Researcher: The target is the delta subunit of ATP synthase from Heliobacteriaceae. Its site is a largely helical surface, with a hydrophobic patch bordered by charged side chains and loops. The design is a 68-residue minibinder.

Target sequence: MLTGAVARRYAQALLEIGIQTKTLDALEGELGRFVEMIGHPELQRFLFHPSIVVAEKKDLVGRLLATGAFSETARAFILLVIDRRRESYFADIFREFVRLANKVRNIEEARVTSAVELAPEQVERLRSQLAAATGKAIVLRMAVDPDLIGGLVVAFGDRIIDGSVAGKIRDLRESLLRSPLPSLS

Starting binder: MNPQEMKELYEVMMVVNRKKFRIRRKMAKLPKGSPKRIVLEAELRVEKEKFSPLIGKFVREIAKRYLN

Predicted starting complex, target first:
């Protein structure tokens, strides 16, 4: 198994917990501090020593984590990695966790209210255009409001783009919702 | 604790660990309950009792350096 695949599996597991419990930032900080700490030469030699039994590695690390500001989740995860004899991957796991966490943070939910239901093709085009315009991964939540003036309102991040304000969203609508212009002639 | 003292603590820990490792290897070659294995089990317990406070000291010194 490639080193990247092992590290990714552990990082993904921690990521899922961090998303579910809304502790992603805390877990990133905790794992980062741990990785920095195991850069200490004597601790690194202890942790990677082939003849020290896993129980004793876990005892030392568990006591070390108990003296610091480490959550139960971070402590359990770190001890699990050692229990599985994957302690040599901690730096790689951290790097992959940061990468995955940044991708999650770069996801925006966009709430789209339209006067009529959009076809699946139109929804995907909108998602793609918003993703291109923002540089973020977009998840759409669709709603229909027949009374909507202007046909479309898009809310994402800290912005609201209201189709009923024609002058302000004409450019955005063309860039985000563009389809071949209907035959006007 | 200065860097030289930390190295010395680590080396003391490794002396104890090498003894534990050798004892475990000898025990693995002997039947459970045999008189020689029982003696080795007692010797292993003594070395484990020496190791535990060394771990505690090592933990405290690392924590001083990296944790508030």
């Amino acid at each position: 198994m490639l080193t990247g695949a092992v590290a990714r599996r552990y990082a993904q597991a921690l990521l899922e917990i961090g998303i579910q419990t809304k502790t992603l930032d805390a877990l990133e900080g905790e794992l980062g501090r741990f990785v920095e700490m195991i850069g200490h030469p004597e601790l690194q030699r202890f942790l990677f020593h082939p003849s020290i039994v896993v129980a004793e590695k876990k005892d030392l690390v568990g006591r070390l984590l108990a003296t610091g500001a480490f959550s139960e989740t971070a402590r359990a995860f770190i001890l699990l990695v050692i229990d599985r004899r994957r302690e040599s991957y901690f730096a790689d796991i951290f790097r992959e966790f940061v990468r995955l966490a940044n991708k999650v943070r770069n996801i925006e939910e966009a709430r789209v209210t339209s006067a009529v239901e959009l076809a699946p093709e139109q929804v995907e085009r909108l998602r793609s255009q918003l993703a291109a315009a923002t540089g973020k991964a977009i998840v759409l939540r669709m709603a229909v409001d027949p009374d909507l003036i202007g046909g479309l309102v898009v809310a994402f991040g800290d912005r609201i783009i209201d189709g009923s304000v024609a002058g302000k969203i004409r450019d955005l609508r063309e860039s985000l919702l563009r389809s071949p212009l209907p035959s006007l002639s | 604790m200065n860097p030289q003292e930390m190295k010395e603590l680590y080396e003391v820990m490794m002396v104890v660990n090498r003894k534990k490792f050798r004892i475990r290897r000898k025990m693995a070659k002997l039947p459970k309950g045999s008189p020689k294995r029982i003696v080795l089990e007692a010797e292993l317990r003594v070395e484990k009792e020496k190791f535990s406070p060394l771990i505690g000291k090592f933990v405290r010194e690392i924590a001083k350096r990296y944790l508030n």

How do they fit together?

Modeller: The structures and outcomes here are all computed, not measured, with each effect coming from a comparison of predicted interfaces. The binder's first helix lies against target Phe46 and the loop from His49 to Val53. Its second helix covers target Met37, Leu43, Leu60, Arg63 and Leu64. Each variant is made from, and judged against, the best design so far, the incumbent.

Researcher: Is binding preserved, improved or reduced following Val59Ile?

Modeller: Greatly reduced, in the prediction. Binder Val59, on the second helix, nestles against target Leu60, Arg63 and Leu64. With isoleucine there is no reliable pose, which suggests too little room for even one more carbon. Valine stays.

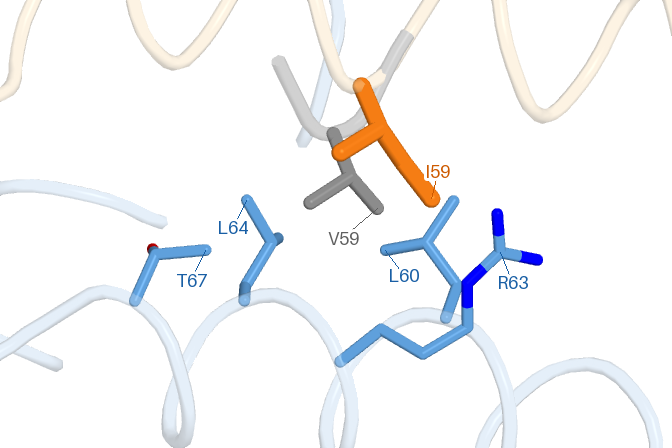
Val59Ile beside target Leu60, Arg63, Leu64 and Thr67, with the old side chain gray, the new one orange and target residues blue. Dashes in these pictures mark polar contacts in a single prediction; some don't hold up in repeat predictions, and the text doesn't count them.

Researcher: Verdict on Gly56Trp?

Modeller: Predicted to be detrimental. Binder Gly56, on the second helix, only grazes target Arg63, and the tryptophan variant cannot be placed with confidence. The large ring may obstruct the helix's approach, so glycine remains.

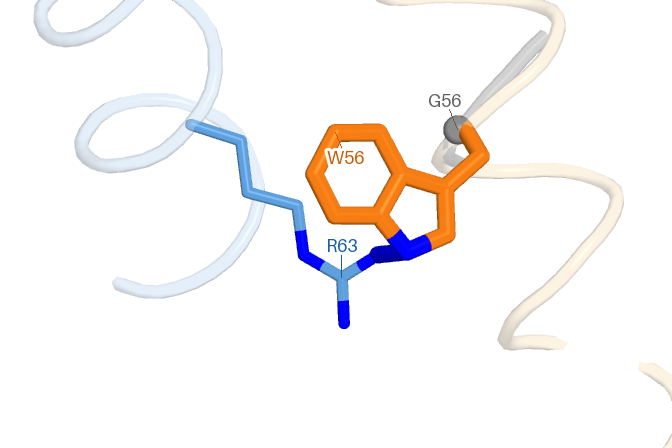
Gly56Trp beside target Arg63.

Researcher: Is the Met14Phe variant a better binder than the incumbent?

Modeller: No, it is expected to be far poorer, and is dropped. Binder Met14, on the first helix, fits against target Phe46, His49 and Ile52. Phenylalanine leaves the docking uncertain, perhaps because a rigid ring cannot follow contours that flexible methionine can.

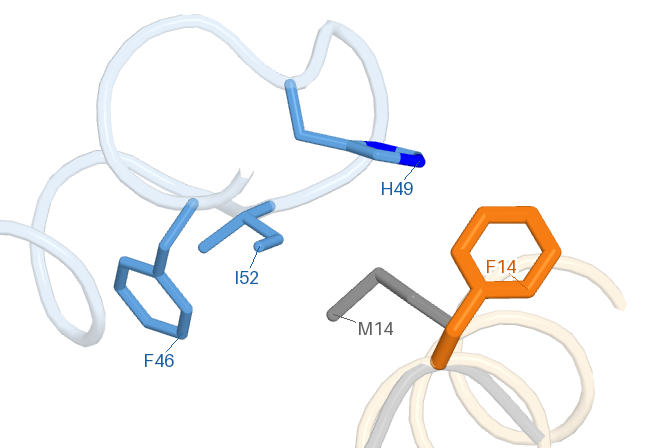
Met14Phe with target Phe46, His49 and Ile52.

Researcher: Is Val12Glu harmful or helpful?

Modeller: Helpful, by the prediction, and it joins the incumbent. Neither side chain at this first-helix position keeps contact with the target. Far away, binder Leu67 gains packing against target Phe70. Glutamate generally suits an exposed helix better than valine, but the local contacts do not explain the gain.

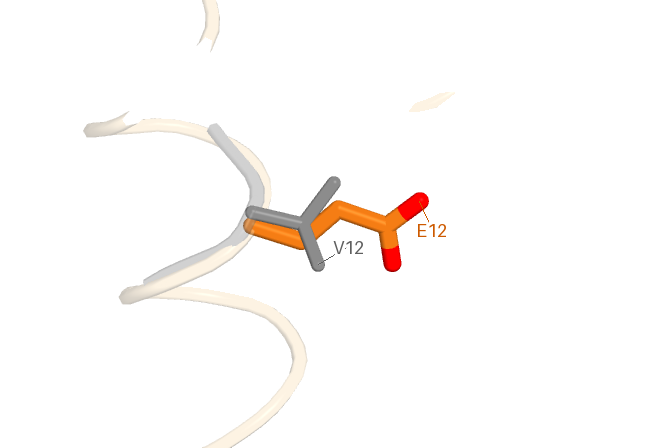
Val12Glu, with no target residue near enough to draw.

Researcher: Does Met13Tyr preserve, improve or reduce binding?

Modeller: It sharply reduces predicted binding. Binder Met13, on the first helix, rests on target Phe46, whereas the tyrosine variant has no dependable pose. A stiff ring with a polar tip may fit poorly there. Methionine stays.

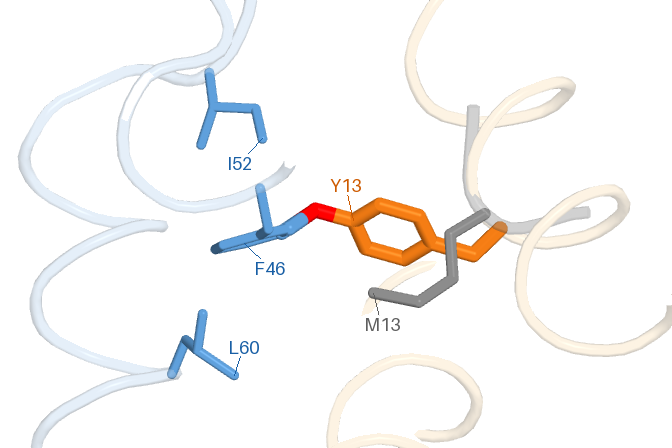
Met13Tyr with target Phe46, Ile52 and Leu60.

Researcher: What is the verdict on Ser52Asp?

Modeller: Beneficial as modelled, and carried forward. Binder Ser52, on the second helix, just brushes target Arg63, while aspartate forms a salt bridge with it. The new negative charge also lies near target Asp59, but the attraction seems to outweigh that repulsion.

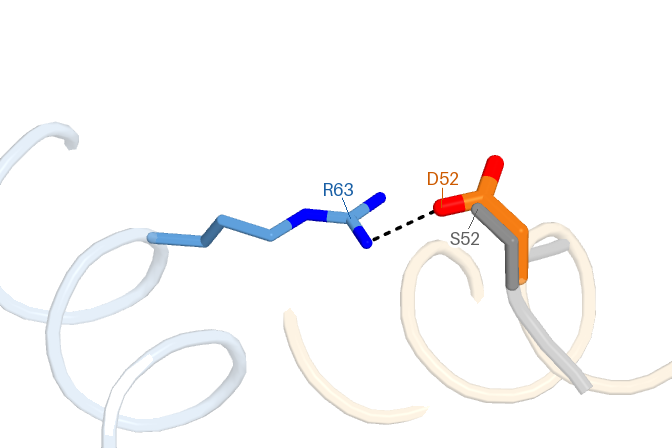
Ser52Asp beside target Arg63.

Researcher: Does Ile62Thr make a better binder than the incumbent?

Modeller: No, a much poorer one is predicted. Binder Ile62, on the second helix, sits among target Met37, His40, Leu43 and Leu64. With threonine the binder docks differently, and this residue meets target Glu16 and Ile17. A smaller, polar side chain probably cannot anchor the original patch, so isoleucine is kept.

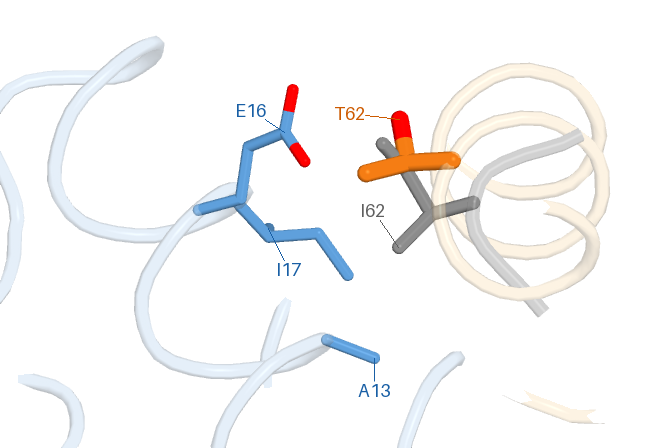
Ile62Thr, with the old binder laid onto the new pose near target Ala13, Glu16 and Ile17.

Researcher: Is Ile55Trp harmful or helpful?

Modeller: Very harmful, according to the prediction, so it is discarded. Binder Ile55, on the second helix, contacts target Phe46, Leu60 and Arg63. No convincing pose emerges with tryptophan, which is plausibly too bulky for that space.

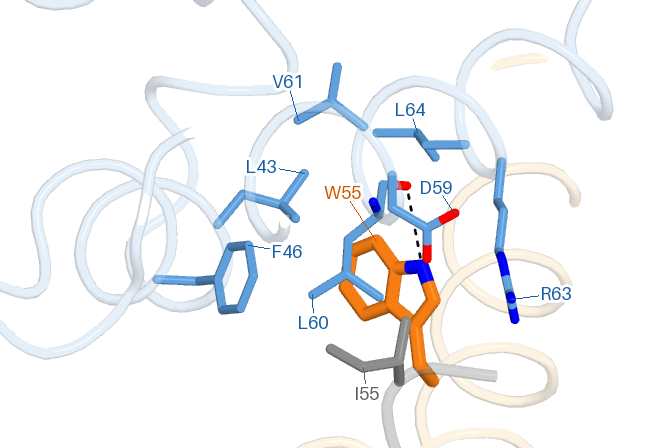
Ile55Trp amid target residues including Phe46, Leu60 and Arg63.

Researcher: Is binding preserved, improved or reduced with Ile55Phe?

Modeller: Computed binding is again greatly reduced. Isoleucine's packing against the same target residues gives way to an uncertain placement. Even the smaller ring seems to be the wrong shape, despite being hydrophobic. The incumbent stands.

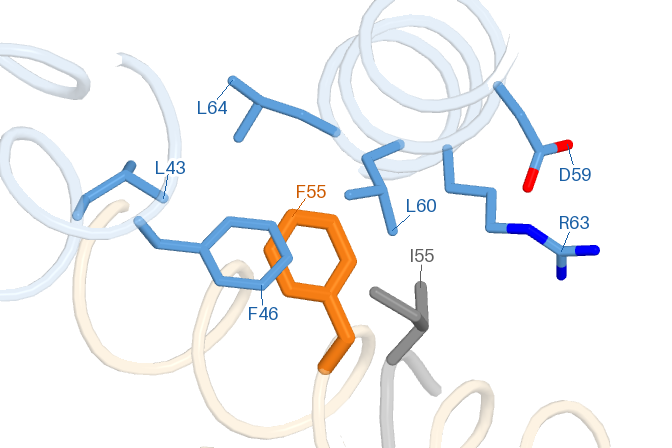
Ile55Phe amid target residues including Phe46, Leu60 and Arg63.

Researcher: Verdict on Arg65Ile?

Modeller: Predicted to be beneficial, and it enters the incumbent. Binder Arg65, late in the second helix, leans on target His40, which isoleucine hardly reaches. Removing a long, charged side chain may help, though the contacts offer no clear reason.

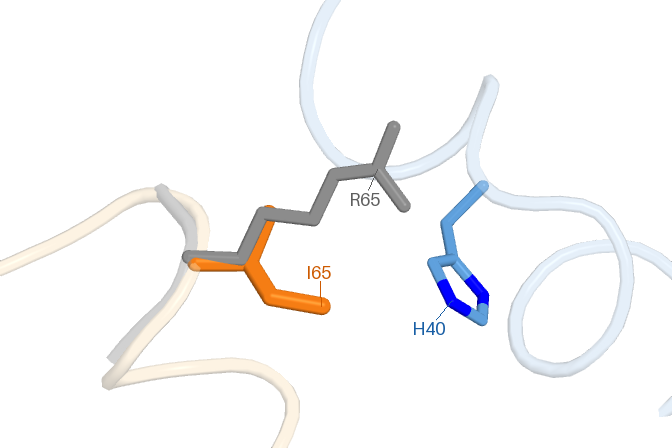
Arg65Ile beside target His40.

Researcher: Is the Phe21Val variant a better binder than the incumbent?

Modeller: No, they are predicted to be on par, so phenylalanine stays. Binder Phe21, on the first helix, lies against target Ser51. Valine only skims it, and binder Ile55 loses contact with target Phe46. The ring appears to add little at this polar spot.

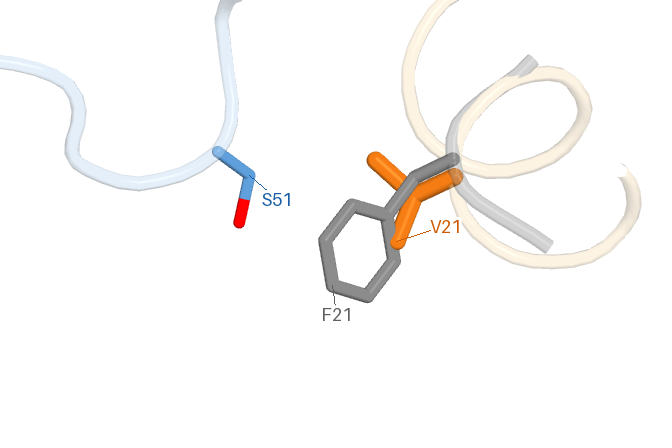
Phe21Val beside target Ser51.

Researcher: Is Ile55Val harmful or helpful?

Modeller: Neither, as modelled, and isoleucine remains. Valine keeps target Leu60 and Arg63 but loses Phe46, while binder Phe51 shifts from target Glu56 to Phe46, possibly compensating. Position 55 seems to tolerate a smaller branched side chain much better than a ring.

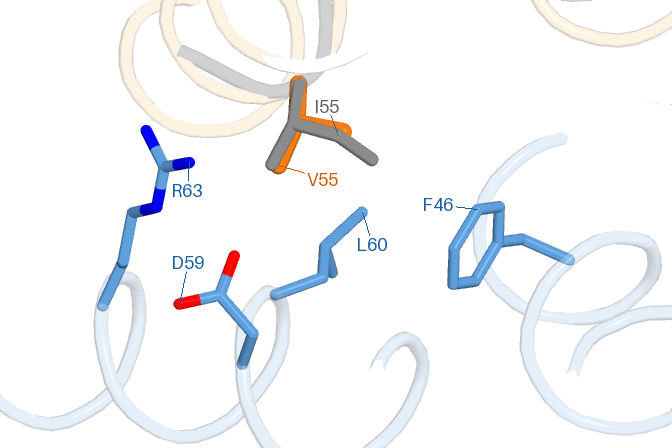
Ile55Val with target Phe46, Asp59, Leu60 and Arg63.

Researcher: Does Phe51Ala preserve, improve or reduce binding?

Modeller: It reduces expected binding and is not kept. Binder Phe51, on the second helix, presses against target Glu56, while alanine makes no lasting contact. Binder Ile55 also loses target Phe46, and binder Asp52 is no longer near target Asp59. The ring may help seat this stretch of helix.

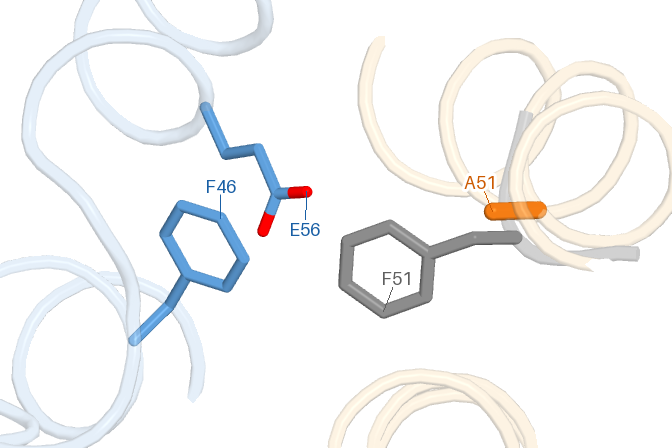
Phe51Ala with target Phe46 and Glu56.

Researcher: And the verdict on the binder's Arg45Gln?

Modeller: Neutral in the prediction, leaving the incumbent unchanged. Neither arginine nor glutamine at this second-helix position steadily engages the target, which is probably why losing the charge matters little.

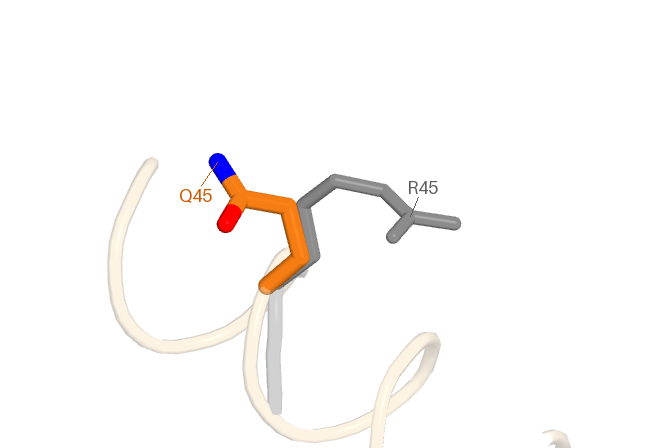
Arg45Gln, with no target residue near enough to draw.

Researcher: Does Arg37Tyr give a better binder than the incumbent?

Modeller: No, their computed binding is about equal, and arginine stays. This second-helix position has no persistent target contact before or after, so the ring presumably finds nothing to grip.

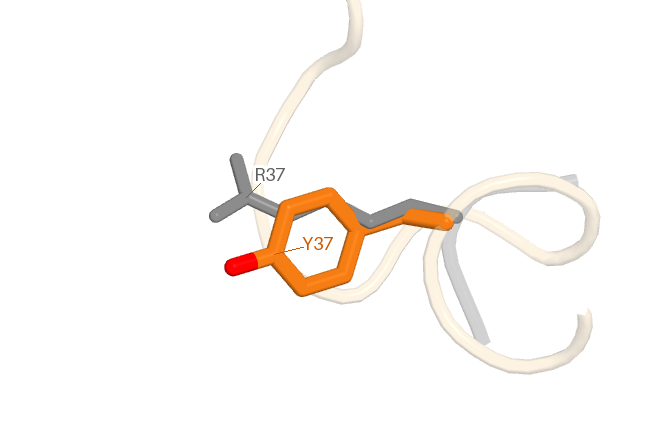
Arg37Tyr, with no target residue close enough to show.

Researcher: Is Tyr66Lys harmful or helpful?

Modeller: Predicted to be very harmful, so tyrosine is retained. Binder Tyr66, at the end of the second helix, spans target Glu36, Met37 and His40, and lysine keeps only Met37. Binder Ile62 also loses target Met37, and binder Leu67 loses target Gly68. The broad ring likely steadies this whole end of the interface.

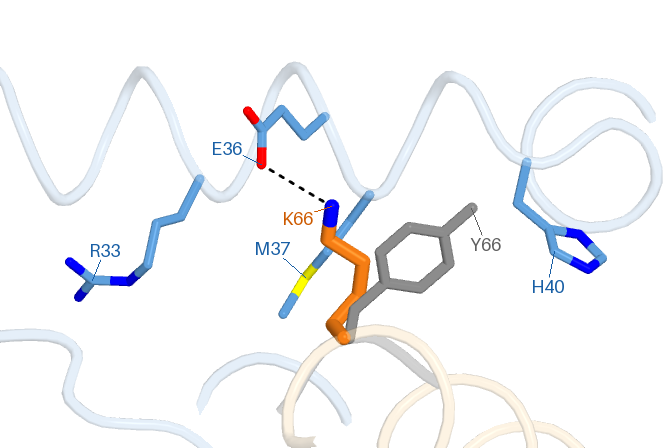
Tyr66Lys with target Arg33, Glu36, Met37 and His40.

Researcher: Which design comes out best overall?

Modeller: Val12Glu+Ser52Asp+Arg65Ile, which has a confidently modelled interface and is predicted to bind far better than the start.

Final binder: MNPQEMKELYEEMMVVNRKKFRIRRKMAKLPKGSPKRIVLEAELRVEKEKFDPLIGKFVREIAKIYLN

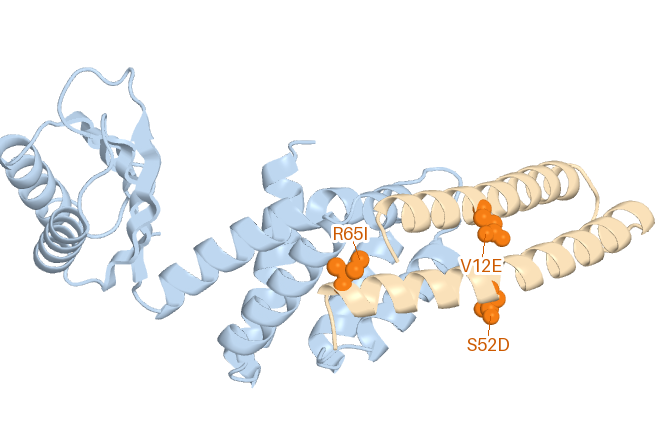
The final complex, with the target pale blue, the binder pale orange and the side chains changed by Val12Glu+Ser52Asp+Arg65Ile as orange spheres.

Researcher: What does this target want from a binder?

Modeller: The predictions favor closely fitted aliphatic side chains over the target's Leu43, Leu60 and Leu64 patch: isoleucine or valine at binder position 55, valine at 59 and isoleucine at 62. They favor rings flanking these, at binder Phe51 and Tyr66, and flexible methionines at 13 and 14 against target Phe46.

At the rim, they favor aspartate at binder position 52 to pair with target Arg63. Glutamate at 12 and isoleucine at 65 are also preferred, despite little or no contact. In the final model, binder Lys20 and Arg24 form salt bridges with target Glu56, and binder Tyr10 and Phe58 add packing, though no variant tests them.

The binder edits to avoid, on these predictions, are rings at 13, 14, 55 or 56, extra bulk at 59, a small polar residue at 62, and loss of the ring at 51 or 66.